The target is a cadherin domain of human protocadherin Fat 4.

Target sequence: SRTSYYLDCPELTEIGSKVTQVFATDPDEGSNGQVFYFIKSQSEYFRINATTGEIFNKQILKYQNVTGFSNVNINRHSFIVTSSDRGKPSLISETTVTINIVDSNDNAPQF

Starting minibinder sequence: DRYPEELVEAMIRQIRYYRAEQKANGDPSVASNIAELADFALDFAKEHDPELAERARRTLERLLA

Here is the predicted structure of the unmutated complex.
Amino acid sequence: SRTSYYLDCPELTEIGSKVTQVFATDPDEGSNGQVFYFIKSQSEYFRINATTGEIFNKQILKYQNVTGFSNVNINRHSFIVTSSDRGKPSLISETTVTINIVDSNDNAPQF
Amino acid sequence: DRYPEELVEAMIRQIRYYRAEQKANGDPSVASNIAELADFALDFAKEHDPELAERARRTLERLLA
Repeated sequence: SRTSYYLDCPELTEIGSKVTQVFATDPDEGSNGQVFYFIKSQSEYFRINATTGEIFNKQILKYQNVTGFSNVNINRHSFIVTSSDRGKPSLISETTVTINIVDSNDNAPQF
Repeated sequence: DRYPEELVEAMIRQIRYYRAEQKANGDPSVASNIAELADFALDFAKEHDPELAERARRTLERLLA
């Protein structure tokens, strides 16, 4: 079971690339109910498809080589995804998604 | 005040983002999410607080006009 998601993500130079997908299901209502996903906290870099749980970047994601001056890991992004169904009452669950941007050292020898 | 209000605000914030993207460059998946999430946000608000539902309706009406 996953109350949190953690993944390494390569640099993304295009906006709108799929980064990952989260899943929330209610075993008793998963076959009859739709689940909606939204990012509870404001996120500058990511958005989520409200019906599929697919997470996409909305900013270019580049690995930052920061040494000596930063106490914040600027390559690690964390946010809370909330899911809810149309039940009465609506059932709500939350998960933390942490995305760690990793250095893409795959230099193509051409060009 | 309440947890439901916080969630409705988050949903509206996400809809506002989608609306801005729709105007700038239509992503079909983003456009379809606006209608579904707005309908859900209003239903959710009605379930919890009629005043919250009315504020959400007014906000969404202006946002989506």

Every structure and outcome here comes from computer prediction, not from measurement in the lab.

## Variant 1

Does the binder hold the target more tightly with L7I, E36D, F40L and H48R?

Prediction: Seemingly yes, by a wide margin. In the binder's second helix, L40 keeps phenylalanine's contacts with target F36, S84 and R86 and adds F38, suggesting that leucine fits this aromatic patch well. R48 hydrogen-bonds to target S90, where histidine had no lasting contact. D36 settles against target F36, while I7 gives up target F38. No single edit can take the credit. All four enter the working design, which changes only when a variant improves on it.

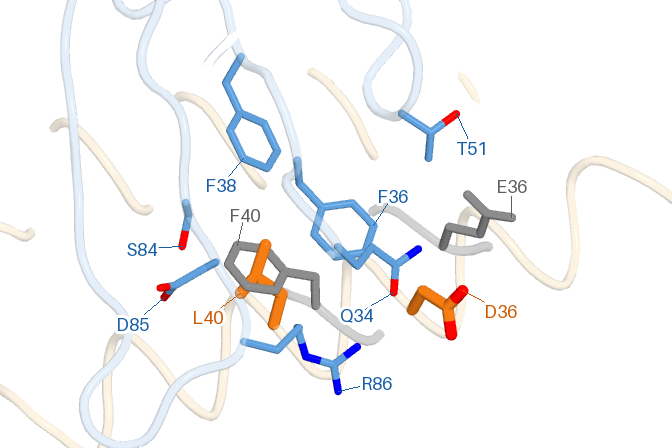
Binder edits F40L and E36D near target F36, F38 and R86, with old side chains gray, new ones orange and target residues blue. In every panel, a dashed line is a polar contact in that particular model; a bond that most other predictions lack is treated as absent in the text.

## Variant 2

Could Q22L, A24R, D27S and D36I give the binder a tighter hold?

Prediction: No, a looser hold than the working design's. Only position 36 touches the target, meeting F36 as either aspartate or isoleucine. Target F38 trades binder L37 and L40 for I7 and A10, which may signal a less favorable seating of the helices.

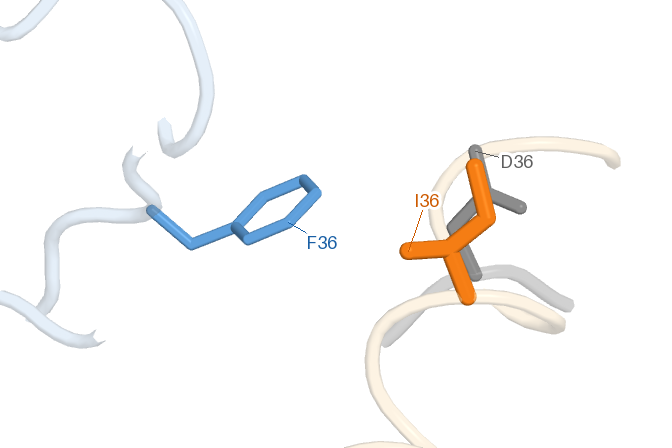
Binder edit D36I beside target F36.

## Variant 3

With A10M, R13N and L37M, is binding tighter or looser than in the working design?

Prediction: Far looser, with no reliable bound arrangement. Binder R13 normally hydrogen-bonds to the backbone of target K40, and asparagine may be too short to reach. The methionines could also disturb the fit of A10 against target K40 and of L37 against target F36, F38 and A50.

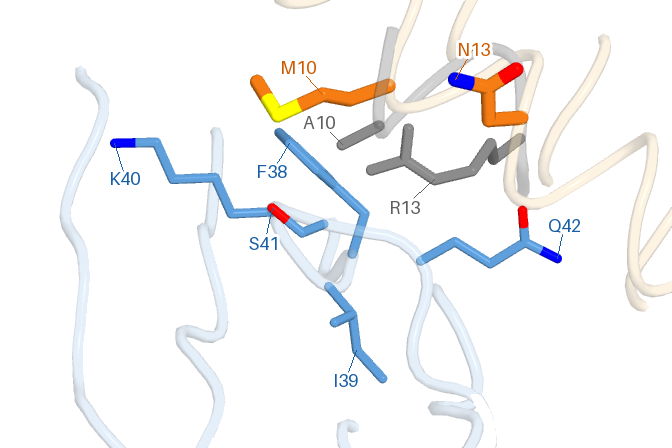
Binder edits A10M and R13N near target K40, S41 and Q42.

## Variant 4

Are E9R, Y18A and L40I together enhancing, neutral or detrimental for affinity?

Prediction: Detrimental. Alanine loses binder Y18's packing and backbone hydrogen bond with target A50. I40 picks up target Q34 but lets go of F38 and S84, perhaps because isoleucine branches closer to the backbone than leucine does. Binder position 9 stays outside the interface.

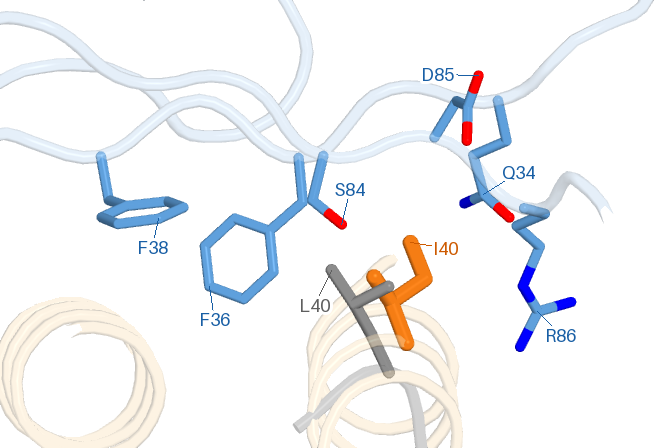
Binder edit L40I among target Q34, F36, F38 and S84.

## Variant 5

Does the Y17L, Y18V and D39H variant grip the target more firmly?

Prediction: Seemingly not; its grip loosens. Binder Y17 and Y18, on the first helix, normally pack and hydrogen-bond with target R47 and A50, respectively. Their shorter, nonpolar replacements do neither, and a new salt bridge from binder E21 to target R47 apparently cannot compensate. Position 39 only grazes target R86 either way.

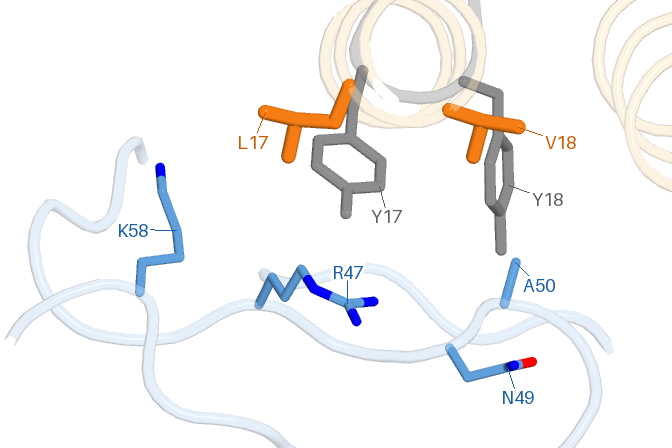
Binder edits Y18V and Y17L near target R47, A50 and K58.

## Variant 6

Could Y18E, A35R and E61R tighten the binder's hold?

Prediction: No, the hold weakens. E18 keeps a hydrogen bond to the backbone of target A50 but loses tyrosine's packing there, hinting that the ring matters too. Neither new arginine engages the target. Elsewhere, binder I7 leaves target I92, and R48 loses its bond to the side chain of target S90.

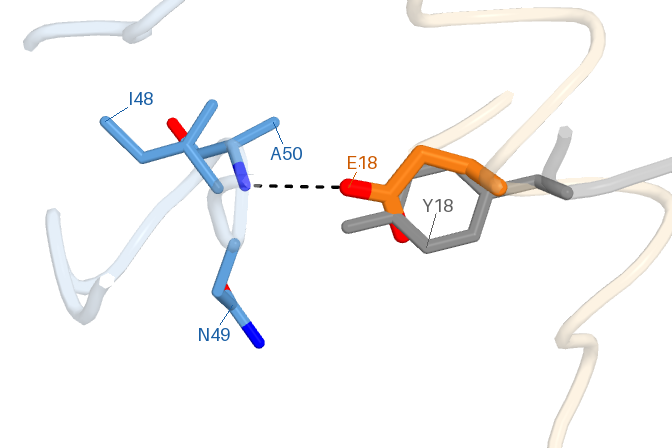
Binder edit Y18E beside target I48, N49 and A50.

## Variant 7

Do D1Y, R2N, A10V and R48H make binding tighter or looser?

Prediction: Much looser, and the binder cannot be placed with confidence. Removing R2 should ease repulsion from target K40, but valine may crowd that same lysine where A10 fits. Returning to H48 probably sacrifices the arginine's hydrogen bonds with target S90.

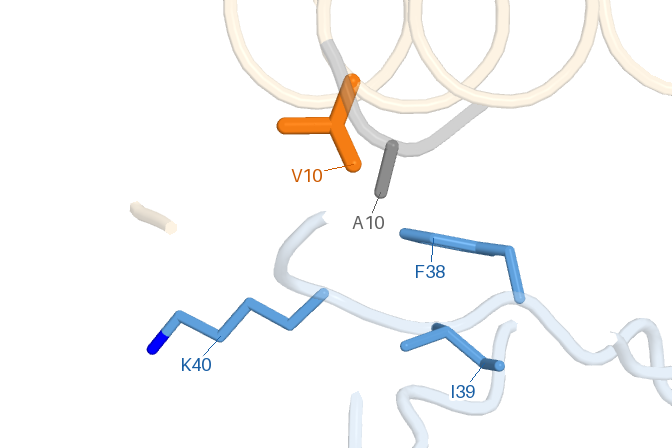
Binder edit A10V near target F38, I39 and K40.

## Variant 8

How do M11L, L40K and R48Y affect affinity: are they enhancing, neutral or detrimental?

Prediction: Strongly detrimental, and the binder docks differently. Its new K40 merely brushes target Q34 and T51, plausibly because a charge is poorly suited to leucine's place against target F36 and F38. Binder position 11 moves from target F38 to F36. Y48 hydrogen-bonds to target R86, G87 and S90, so new bonds alone do not guarantee improvement.

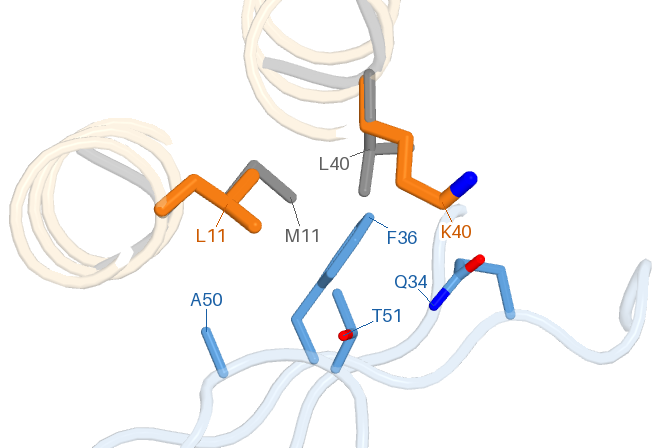
Binder edits L40K and M11L near target Q34, F36 and T51, with the old binder laid onto the new pose.

## Variant 9

Does the A10L, Y17F and F44K variant hold on more tightly?

Prediction: Seemingly not; its grip loosens sharply, leaving no dependable pose. Binder F44 normally rests against target I92, a hydrophobic partner that lysine probably suits poorly. Y17F also removes the hydroxyl available to bond with target R47, and A10L adds bulk beside target K40.

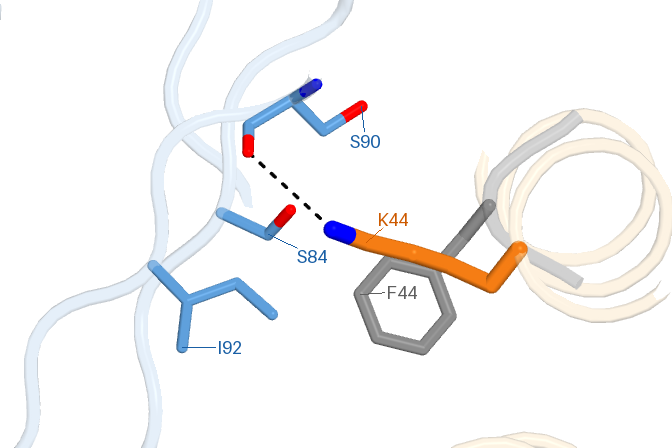
Binder edit F44K near target S84, S90 and I92.

## Variant 10

Could D1E, Y18R and F44N give a firmer hold?

Prediction: No, a far weaker one, with no trustworthy docking. Binder D1 has no lasting target contact, so the likelier cause is losing two aromatic rings: Y18 against target A50 and F44 against target I92.

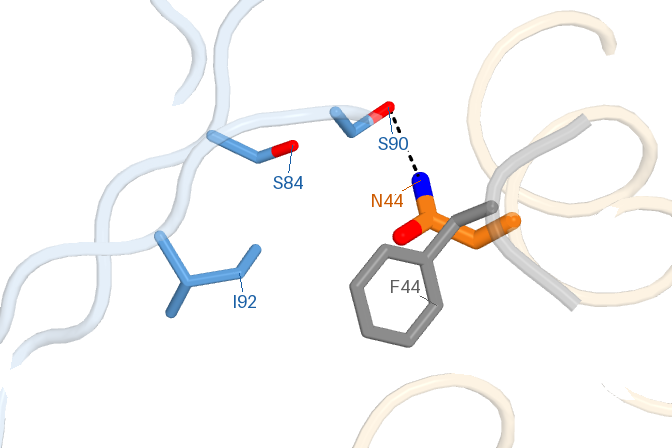
Binder edit F44N near target S84, S90 and I92.

## Variant 11

Does the R2W, E6Q and R13L variant bind more tightly or more loosely than the working design?

Prediction: Far more loosely, and its placement is uncertain. Leucine cannot reproduce the arginine side chain's hydrogen bonding, which may cost binder position 13 its link to the backbone of target K40. The other edits remove charges near that lysine, and their share is unclear.

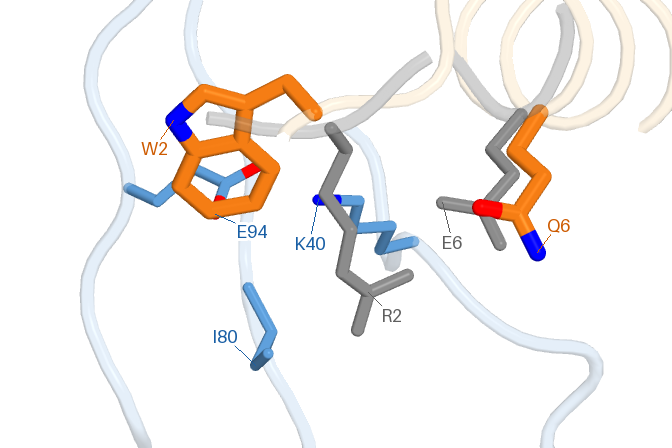
Binder edits R2W and E6Q near target K40, I80 and E94, with the variant laid onto the earlier design's pose.

## Variant 12

Is the effect of S32Q, N33L and L63I on affinity enhancing, neutral or detrimental?

Prediction: Enhancing. Binder L33 now lies against target F36, where asparagine made no lasting contact, and binder Q14 gains a hydrogen bond to the backbone of target Y37. Positions 32 and 63 stay off the interface. Extra hydrophobic cover for target F36 is a plausible explanation, though L33 is not tested alone. All three edits join the working design.

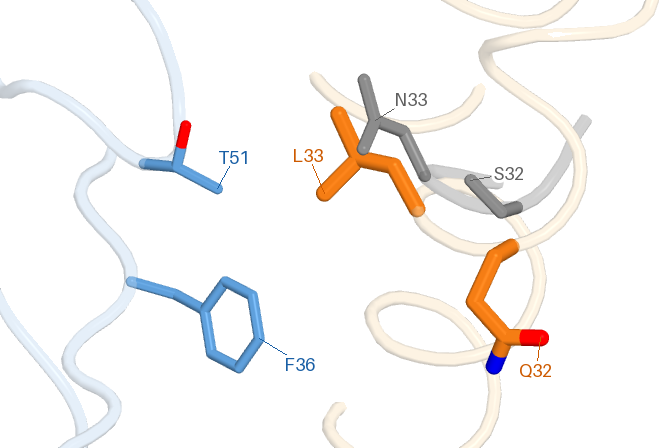
Binder edits N33L and S32Q near target F36 and T51.

## Variant 13

Does adding M11S, Q14R, Y17F and E47P strengthen the binder's grip?

Prediction: Seemingly not; the grip weakens greatly, and no convincing pose emerges. These edits put several contacts at risk: binder M11 with target F38, Q14 with the backbone of target Y37 and I48, Y17 with target R47, and E47 with target P89 and S90. Proline may also distort the second helix.

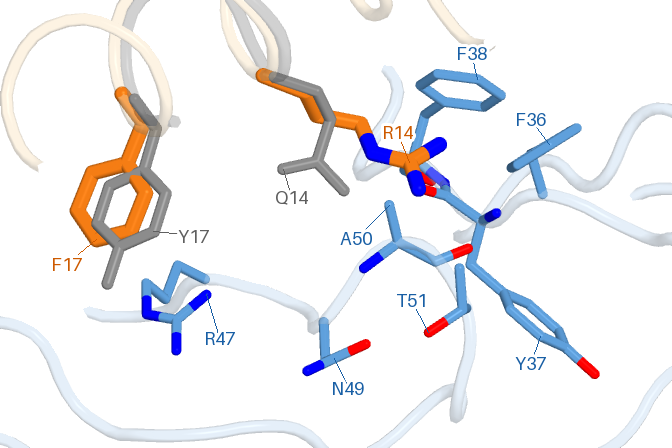
Binder edits Q14R and Y17F near target Y37, F38 and R47, with the variant laid onto the earlier design's pose.

## Variant 14

Could M11F, Y17D and L40W secure a tighter hold?

Prediction: No, a much looser one. F11 still meets target F38, but D17 abandons tyrosine's contact with target R47. W40 gains hydrogen bonds to target S84 and D85, yet both it and binder L37 lose target F38. Tryptophan may be too bulky to preserve the packing that leucine allows.

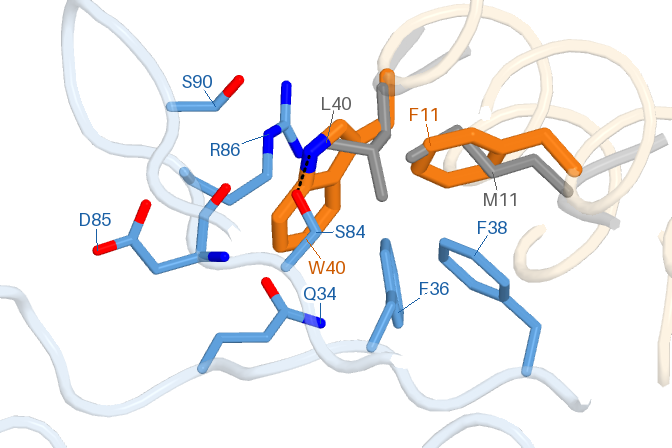
Binder edits L40W and M11F near target F36, F38, S84 and D85.

## Variant 15

With E6S, M11E and D43K, is binding tighter or looser?

Prediction: Far looser, without a credible bound position. M11E puts a charge where methionine covers target F38, which is probably costly. E6S removes an acid beside target K40, and D43K brings a positive charge near target R86, so electrostatics may contribute too.

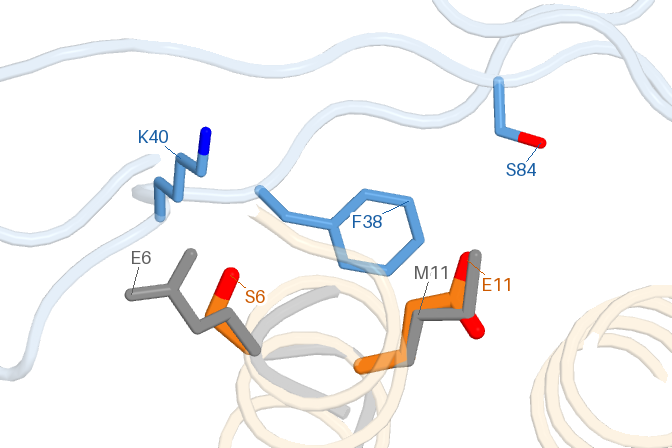
Binder edits M11E and E6S near target F38, K40 and S84, with the variant laid onto the earlier design's pose.

## Variant 16

Would you class A10I, Y17E, D36Q and L40M as enhancing, neutral or detrimental for affinity?

Prediction: Severely detrimental. E17 loses target R47, M40 loses target S84, and binder L33 slips off target F36, although Q36 stays there. I10 adds target F38, and binder D43 forms a salt bridge with target R86. These mixed changes do not fully explain the size of the drop.

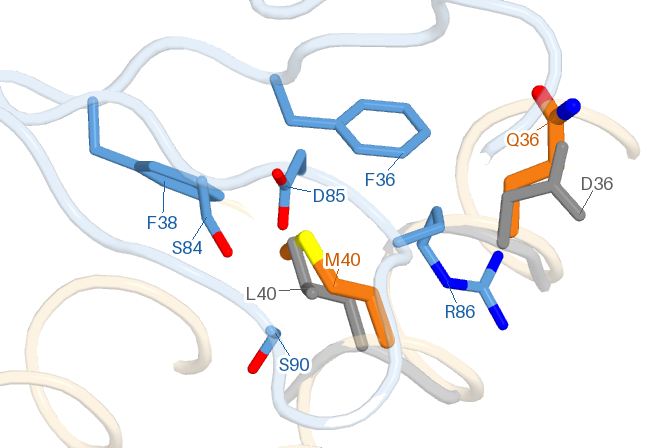
Binder edits L40M and D36Q near target F36, F38, S84 and R86.

## Variant 17

Does the R13E, Y18V, L40H and E47A variant cling more tightly?

Prediction: Seemingly not; its grip slackens. E13 loses the backbone bonds to target I39 and K40, V18 loses target A50, and A47 loses target P89 and S90. H40 gains a hydrogen bond to target S84 but gives up F38. The losses across both helices probably outweigh that gain.

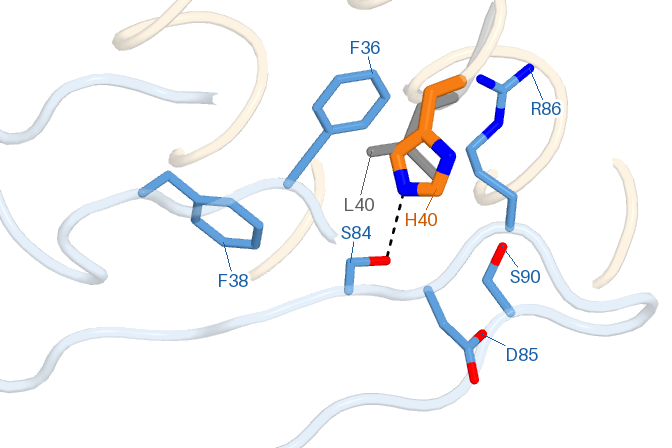
Binder edit L40H among target F36, F38, S84 and R86.

## Variant 18

Could Y18V, D43W and E47I improve the binder's hold?

Prediction: No, the hold is looser. W43 reaches target P89, whereas aspartate only skimmed target R86. However, V18 leaves target A50, and I47 loses glutamate's contact with target P89 and hydrogen bonds to S90. Hydrophobic bulk seems a poor substitute for those interactions.

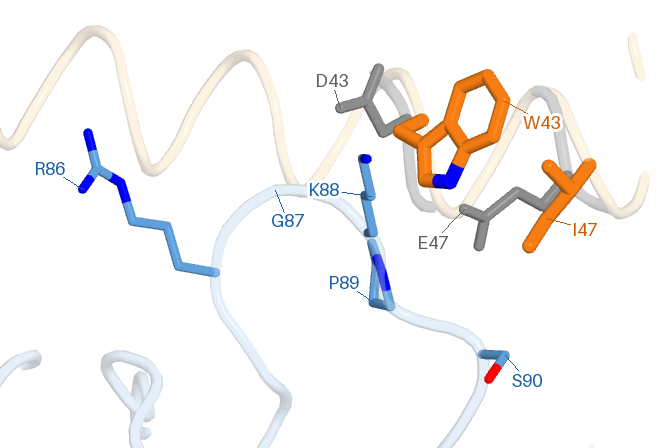
Binder edits E47I and D43W near target R86, P89 and S90.

## What this target wants

The best design is variant 12, which carries L7I, S32Q, N33L, E36D, F40L, H48R and L63I. It is predicted to bind far better than the starting design, with a confidently modelled interface.

Final sequence: DRYPEEIVEAMIRQIRYYRAEQKANGDPSVAQLIADLADLALDFAKERDPELAERARRTLERILA

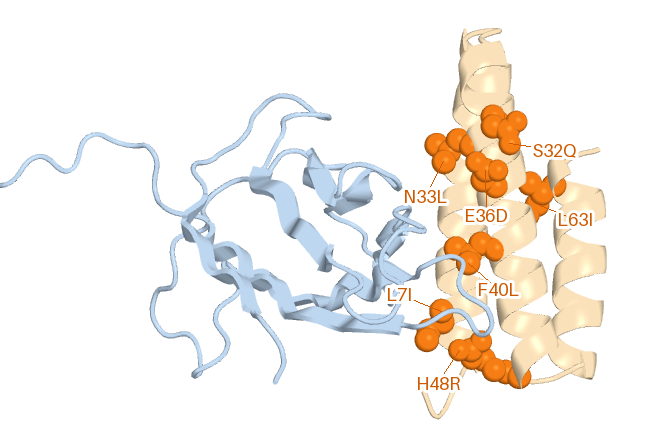
The whole final complex, with the target pale blue, the binder pale orange and side chains that differ from the start as orange spheres.

The predictions favor hydrophobic cover over target F36 and F38, supplied by binder M11, L33, L37 and L40, with I7 and F44 against target I92. At binder position 40, leucine alone among the residues tried touches target F36, F38, S84 and R86 together.

Around that center, they favor side chains that hydrogen-bond to the target's backbone: binder R13 to target I39 and K40, Q14 to target Y37 and I48, Y18 to target A50, and E47 and R48 to target S90. They also favor keeping binder Y17 against target R47 and the small A10 beside target K40.

Because edits come in groups, the lessons for individual binder positions remain inferences. Still, the predictions argue against enlarging A10, placing charges at 11, 40 or 44, replacing either tyrosine at 17 and 18, or trading the hydrogen-bonding side chains at 13 and 47 for nonpolar ones.